The target is a bacterial carrier domain-containing protein.

Target sequence: MTSTEHEKTQRDEQARAAISELLARIAPGNDLDAIPPDADLRTELDLDSMDFLGFVVGLDDKVGVAVPEEDYPKLTTMRGAVEYVASHLPGPR

Starting nanobody (VHH), numbered sequentially along its chain: QVQLVESGGGLVQAGASLRLSCAASGSLTLDDVVLMGWYRQAPGKQRELVAAILKALGMTNYADSVKGRFTISRDRAKNMVYLQMNSLKPEDTAVYYCNFFYTRLGELLQSWGQGTQVTVSS

The two are predicted to dock like this:
Amino acid sequence: MTSTEHEKTQRDEQARAAISELLARIAPGNDLDAIPPDADLRTELDLDSMDFLGFVVGLDDKVGVAVPEEDYPKLTTMRGAVEYVASHLPGPR
Amino acid sequence: QVQLVESGGGLVQAGASLRLSCAASGSLTLDDVVLMGWYRQAPGKQRELVAAILKALGMTNYADSVKGRFTISRDRAKNMVYLQMNSLKPEDTAVYYCNFFYTRLGELLQSWGQGTQVTVSS
Repeated sequence: MTSTEHEKTQRDEQARAAISELLARIAPGNDLDAIPPDADLRTELDLDSMDFLGFVVGLDDKVGVAVPEEDYPKLTTMRGAVEYVASHLPGPR
Repeated sequence: QVQLVESGGGLVQAGASLRLSCAASGSLTLDDVVLMGWYRQAPGKQRELVAAILKALGMTNYADSVKGRFTISRDRAKNMVYLQMNSLKPEDTAVYYCNFFYTRLGELLQSWGQGTQVTVSS
């Protein structure tokens, strides 16, 4: 594993941890690991409009990732959310 | 400051229909609004969500008690949000509030309307 691949893996793990923590609070009692990566989180977790907005706001609060409205569709799957958050995490520098 | 103004409330018989409207005053357009919602509060009860639409996803939500009877919609050309209420029941009697979440200068803000009374007699 190269240095660049290790850094990407760390950002992916950080992103997934933050996303999972937020979704566990918003939709308690769900097994997030059982959700297929490309499944629609709104359907799988029965999220309403307020829940989804709370998820987006929570990403800004928890990890400093502000999501503009035009990017919301990228966050409707676990894969999309992890990729988005990992690519937008504030850099260590 | 953004003000929301509801209209369309009134006294009706059970089974009737009403259409509530919500207009934003000032410089706010629906293009700036992230989430549009209708809430209601009956006397002695907590305010509850009735219907909402998240703009970017076209995602609508309805309280179980109103599904199939109420429809939230918007008209961008008229800068209006509506709640069509069909098959009204006495249990729908409440003050109805519209509520917008919108962004300004990178900050998410919320505004409420003053409320409009809906009374459904049996």

Every structure and binding outcome here is a prediction, with no experimental measurement behind it.

Is M59L a predicted downgrade from the reference, the best design so far, which for now is the starting nanobody? Yes, a large one. The binder's M59, in CDR2, lies against target R42, D48, S49 and F52. Leucine is also hydrophobic, but its shorter, branched side chain may fit less readily. The candidate cannot be placed reliably on the target, so this remains an inference.

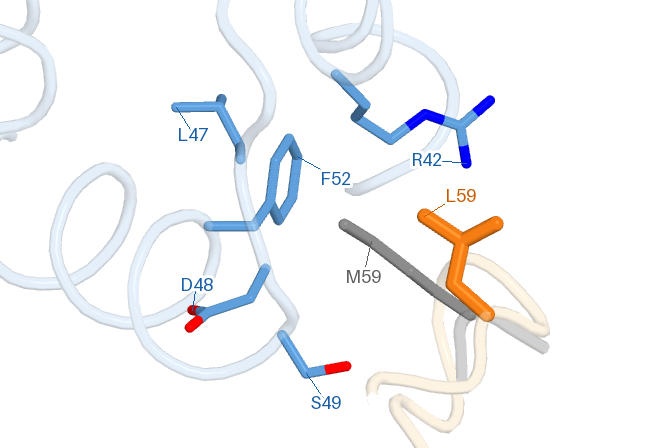
M59L is overlaid on the reference pose near target R42, D48, S49 and F52, with the old side chain gray, the new one orange and target residues blue. Dashes in these pictures mark polar contacts in a single prediction; the description keeps to bonds found in a majority of the models.

Would L35S be worth keeping for binding? No, predicted binding falls sharply. The binder's L35, in CDR1, covers target S49, M50 and L53, a largely hydrophobic patch of helix. Small, polar serine would probably leave that patch uncovered, and no dependable pose emerges.

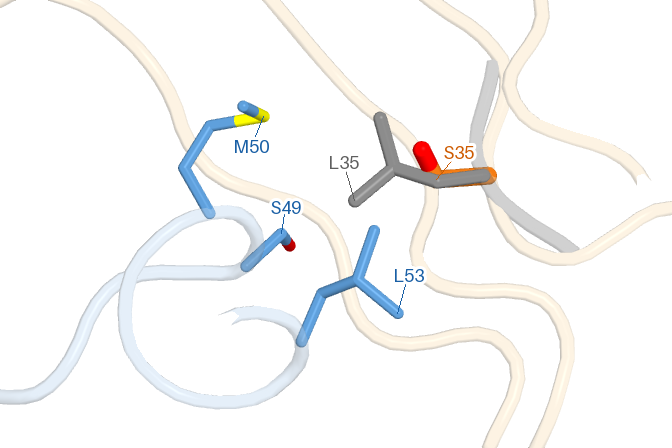
L35S is overlaid on the reference pose beside target S49, M50 and L53.

Does L54V make a better or a worse binder? A much worse one, by prediction. The binder's L54, in CDR2, nestles against target S49 and the rings of F52 and Y72. Valine is a carbon shorter and may fail to reach them, though the candidate's placement is too uncertain to tell.

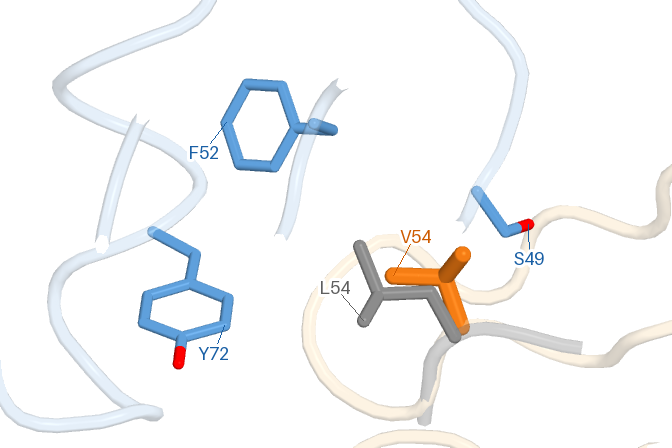
L54V is overlaid on the reference pose beside target S49, F52 and Y72.

Should D31W with L57G count as a downgrade? Yes, the pair is predicted to bind worse. The binder's D31, in CDR1, only grazes target E69, whereas its L57, in CDR2, rests on target F52, Y72, P73 and T76. Glycine removes that hydrophobic side chain altogether. This is a plausible cause, but without a trustworthy pose or separate edits, the tryptophan may share the blame.

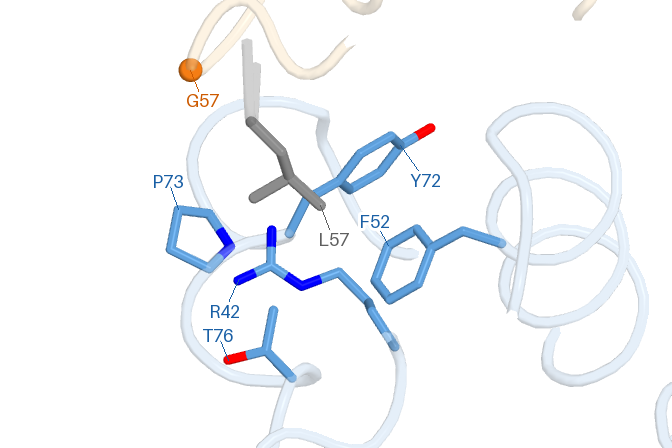
L57G is overlaid on the reference pose among target R42, F52, Y72, P73 and T76.

If A56P were adopted, would it help binding? No, computed binding declines steeply. The binder's A56 sits against target E69 and Y72 and hydrogen-bonds to E69 through its backbone. Proline has no amide hydrogen to donate and restricts the loop's shape. Either could explain why the candidate finds no convincing pose.

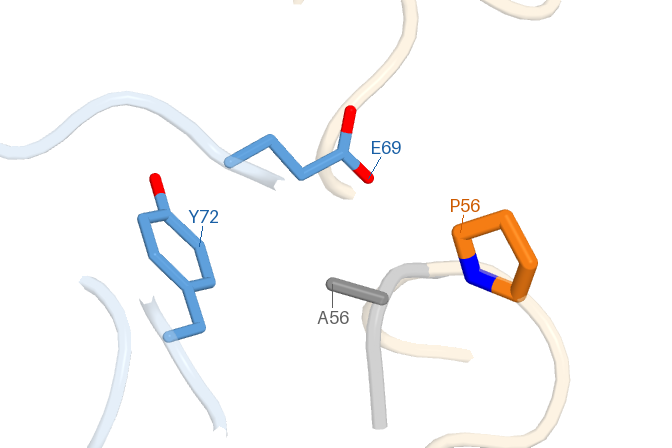
A56P is overlaid on the reference pose beside target E69 and Y72.

Do L35Q and L54F together give a better or a worse binder? A far worse one is predicted, with no reliable placement. Glutamine brings a polar amide to the binder position facing target M50 and L53, while phenylalanine adds bulk next to target F52 and Y72. Either might disturb the hydrophobic fit that the leucines provide.

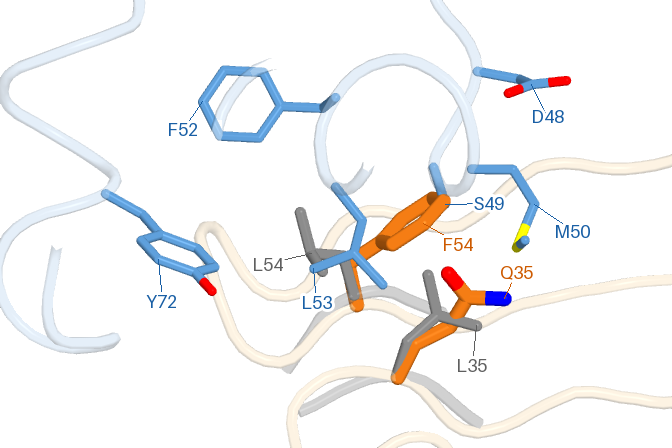
L35Q and L54F are overlaid on the reference pose near target S49, M50, F52, L53 and Y72.

Is L57I a step down from the reference? Yes, a large predicted drop. Isoleucine matches the binder's L57 in size and hydrophobicity but branches closer to the backbone. The pose becomes uncertain, which suggests that the surface formed by target F52, Y72, P73 and T76, or the binder loop itself, is sensitive to side-chain shape.

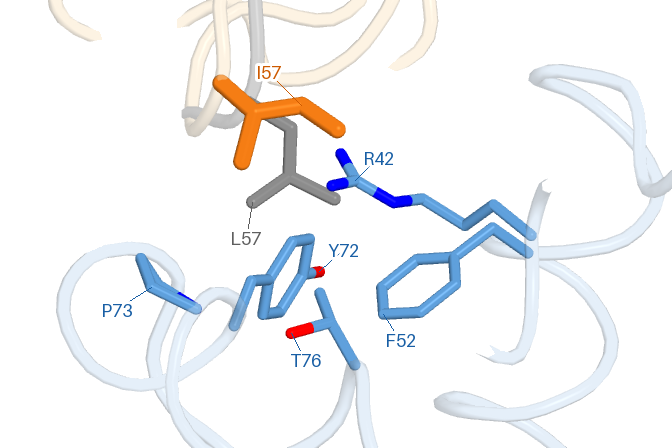
L57I is overlaid on the reference pose among target R42, F52, Y72, P73 and T76.

Would L57F with T60L be worth keeping? No, predicted binding declines. The binder's T60, in CDR2, has no lasting contact with the target, while position 57 must now fit a rigid ring against target F52, Y72 and P73. The modelled arrangement is unreliable, and the two effects cannot be separated.

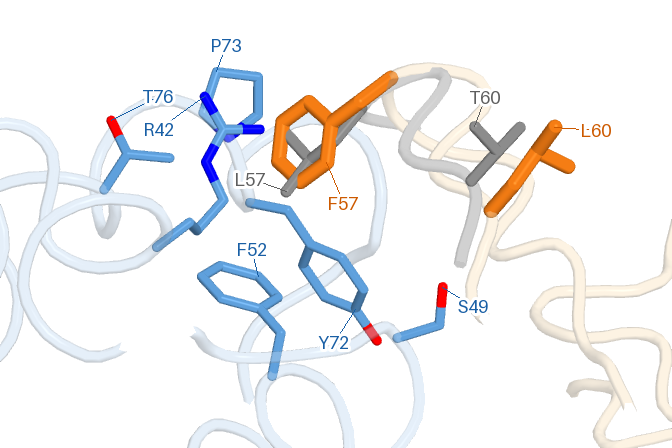
L57F and T60L are shown with target R42, S49, F52, Y72, P73 and T76.

Does K55Y leave the binder better or worse? Much worse, according to the prediction. The binder's K55, in CDR2, lies along target E69 and forms a salt bridge with it. Uncharged tyrosine cannot replace that pairing, a likely reason the candidate has no well-defined pose. The starting design remains the reference.

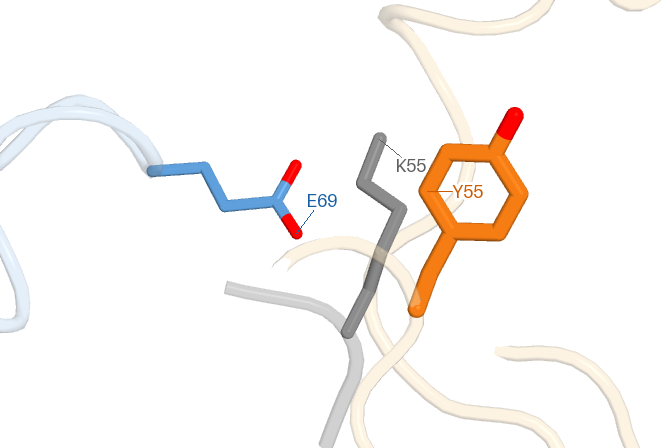
K55Y is overlaid on the reference pose beside target E69.

Should D31R with E107T be considered a downgrade? No, it is a predicted upgrade, and both edits enter the new reference. The binder's R31 brushes target E69 and E70, where D31 grazed only E69. Its position 107, in CDR3, makes no steady contact before or after. Both edits remove a negative charge and one adds a positive charge, which may suit this acidic target, but neither can be credited alone.

Elsewhere, the binder's T60 gains a backbone-to-backbone hydrogen bond with target S49, and its framework residue R76 gains a salt bridge to target E69. The binder also gives up contacts: a hydrogen bond from N61 to target S49, F101 against target M50, and L108 against target L53.

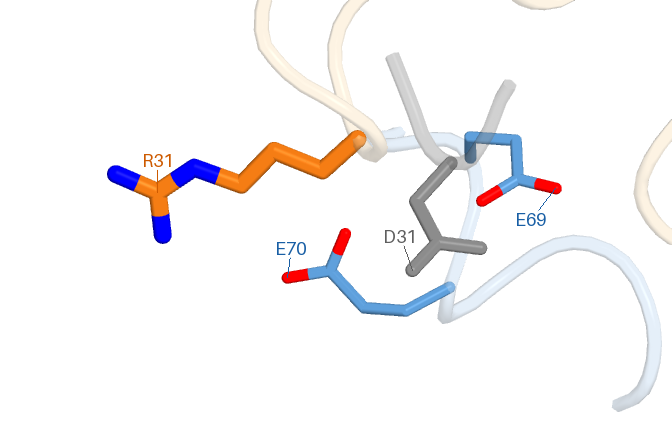
D31R is shown beside target E69 and E70, with the old binder overlaid on the new pose.

Is R31K worth adopting? Not especially; predicted binding hardly changes, and R31 stays. Lysine keeps the binder's positive charge and still skims target E69, though no longer E70. The particular shape of arginine seems to matter little at this edge of the interface.

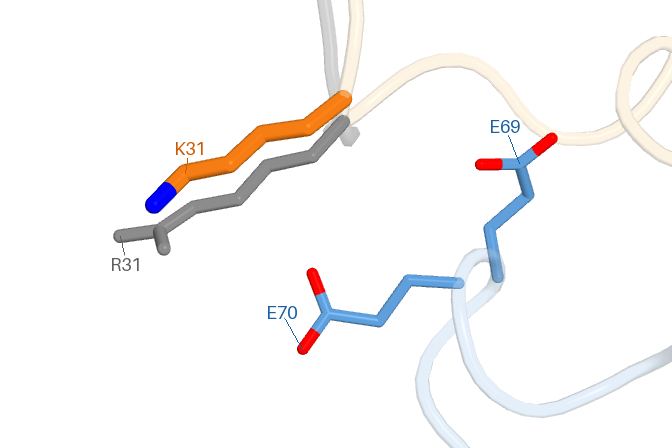
R31K is shown beside target E69 and E70.

Does G58D make the binder better or worse? Neither; it is predicted to be comparable, and the reference stands. The binder's position 58, in CDR2, has no persistent target contact as glycine or aspartate. The bond from binder T60 to target S49 and the bridge from binder R76 to target E69 both disappear, so neither appears indispensable.

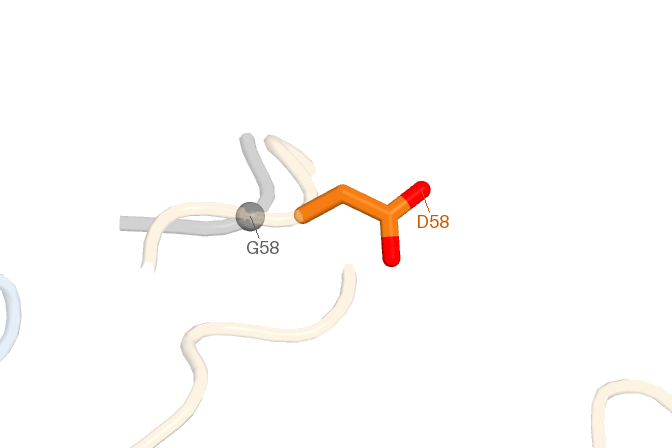
G58D is shown, with no target residue close enough to be drawn.

Is V34K with T60D a downgrade? Yes, a severe one in the prediction. In the reference, the binder's V34, in CDR1, touches target E69, and its T60 backbone bonds to target S49. Lysine might seem a natural partner for E69, yet no credible pose results. Charged groups may be hard to accommodate near the hydrophobic centre of the interface, though either edit could be responsible.

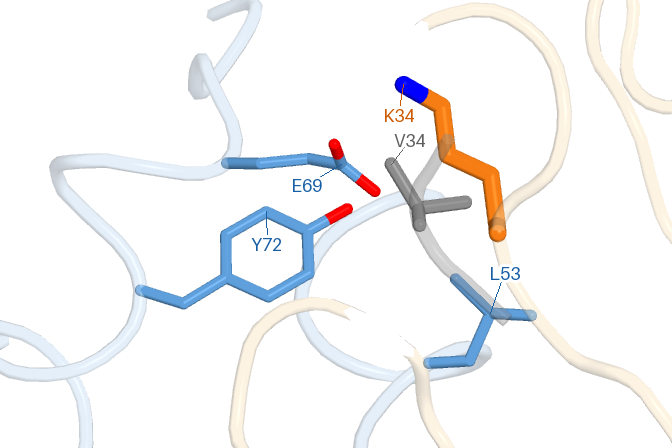
V34K is shown with target L53, E69 and Y72.

Would L57F with L108I be worth keeping? No, modelled binding declines. The binder's F57 retains leucine's contacts with target F52, Y72 and P73 and also reaches R42 and T76. In CDR3, binder I108 lightly touches target L53, V56, V57 and Y72, where L108 brushed only V57. The binder's T60 hydrogen bond and R76 salt bridge are lost, but G58D loses those without penalty. The contacts leave this decline unexplained: touching more of the target need not mean fitting it better.

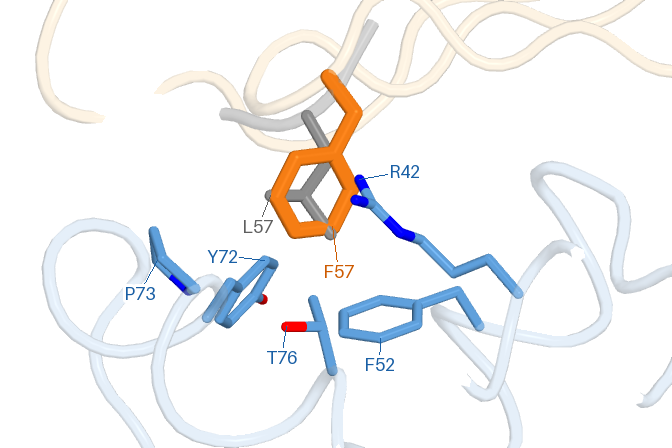
L57F is shown among target R42, F52, Y72, P73 and T76.

Do R31Y and L54W yield a better or a worse binder? A far worse one, as computed, with no secure placement. Tyrosine removes the binder's positive charge near target E69 and E70, and tryptophan puts a large double ring where leucine meets target S49, F52 and Y72. Crowding is plausible, and would fit the earlier drop with phenylalanine at 54, but both of those candidates carry a second edit.

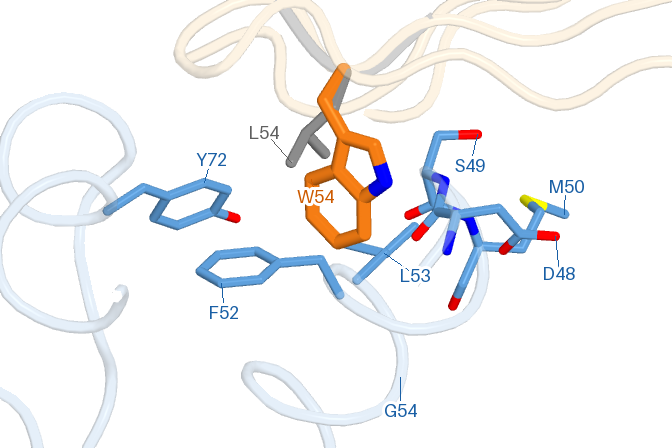
L54W is overlaid on the reference pose near target S49, F52, L53 and Y72.

Should M59K with T60Y be counted a downgrade? Yes, a large one is predicted. The binder's M59 now spans target R42, L47, D48, S49 and F52. Lysine could pair with D48, but would also bring charge close to R42 and the hydrophobic L47 and F52. Tyrosine adds bulk where the binder's backbone meets target S49. The pose is too doubtful to show which matters more.

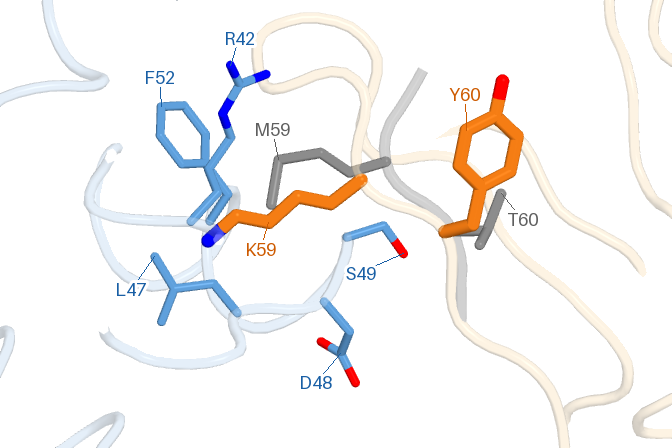
M59K and T60Y are overlaid on the reference pose near target R42, L47, D48, S49 and F52.

If M59L were made in the present reference, would it be worth keeping? Not especially; predicted binding stays about level, and M59 remains. The binder's L59 holds on to target R42, D48 and S49 but loses L47 and F52. The same edit is very costly in the starting design, so the background matters. D31R and E107T may together give the binder enough margin to tolerate the shorter side chain.

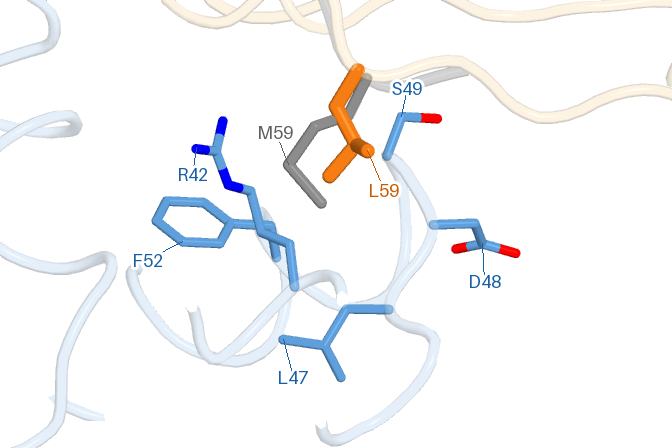
M59L is shown among target R42, L47, D48, S49 and F52.

Does V34T with T60I make a better or a worse binder? A worse one, by prediction. The binder's position 34 trades target E69 for Y72, and I60 lacks the backbone bond to target S49. Binder M59 loses target L47, and binder R76 loses its bridge to target E69. In return, binder N61 hydrogen-bonds to the backbone and side chain of target S49, and binder F101 regains target M50. This mixed exchange does not single out a cause.

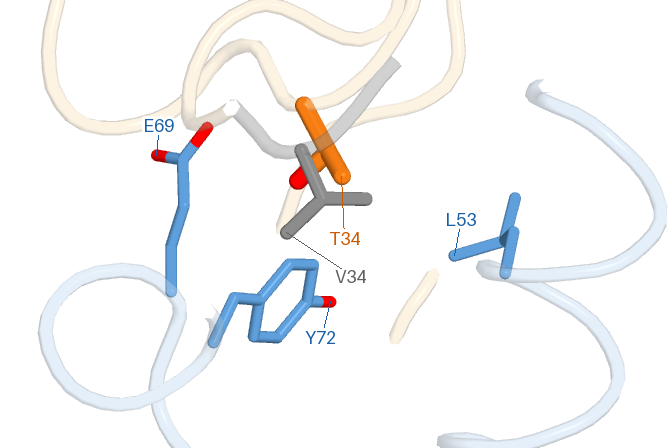
V34T is shown with target L53, E69 and Y72.

Is N61G a downgrade from the reference? No, it is a large predicted upgrade and is carried forward. The binder's N61, in CDR2, leans on target D48, whereas G61 hydrogen-bonds through its backbone to target S49. The binder's A52 gains its own backbone bond to S49 and a contact with target M50, while the bridge from binder R76 to target E69 is lost. Removing the side chain probably lets the binder's backbone settle closer around this end of the target helix.

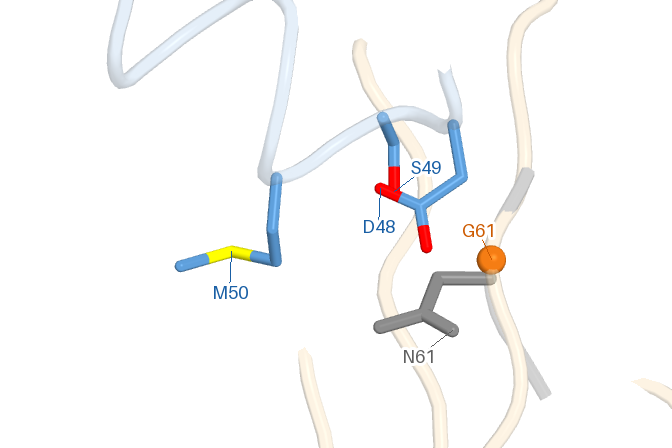
N61G is shown beside target D48, S49 and M50.

The best design overall carries D31R, E107T and N61G. It has a confidently modelled interface and is predicted to bind far better than the start.

Final sequence: QVQLVESGGGLVQAGASLRLSCAASGSLTLRDVVLMGWYRQAPGKQRELVAAILKALGMTGYADSVKGRFTISRDRAKNMVYLQMNSLKPEDTAVYYCNFFYTRLGTLLQSWGQGTQVTVSS

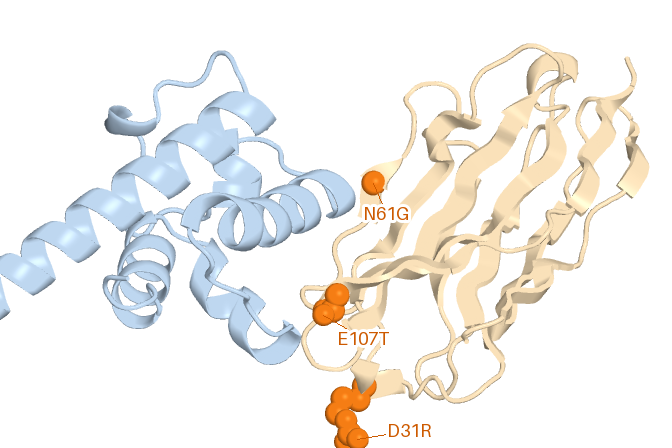
The whole final complex is shown, target pale blue and binder pale orange, with side chains that differ from the start as orange spheres.

The predictions favor a binder that covers the target's hydrophobic helical surface with closely fitting side chains. Binder L35 covers target M50 and L53, with F101 also on L53. Binder L54 and L57 meet target F52 and Y72, with V34 also on Y72. Leucine is favored at 35, 54 and 57: every candidate replacing one fares worse, even with valine at 54 or isoleucine at 57. Methionine is the safer choice at 59, reaching from target R42 to F52, although leucine is tolerated in one background.

Around that core, target S49 is best served by backbone hydrogen bonds from binder A52, T60 and G61, and glycine at 61 gives the clearest single gain. Target E69 favors a lysine at binder position 55 and an available backbone amide at 56. Arginine and lysine serve about equally at 31, with threonine at 107.

The predictions argue against proline at 56, a small polar residue at 35 and loss of the charge at 55. More tentatively, since the evidence comes from paired edits, they discourage aromatic rings at 54 and 57, lysine at 34 or 59, and replacing T60.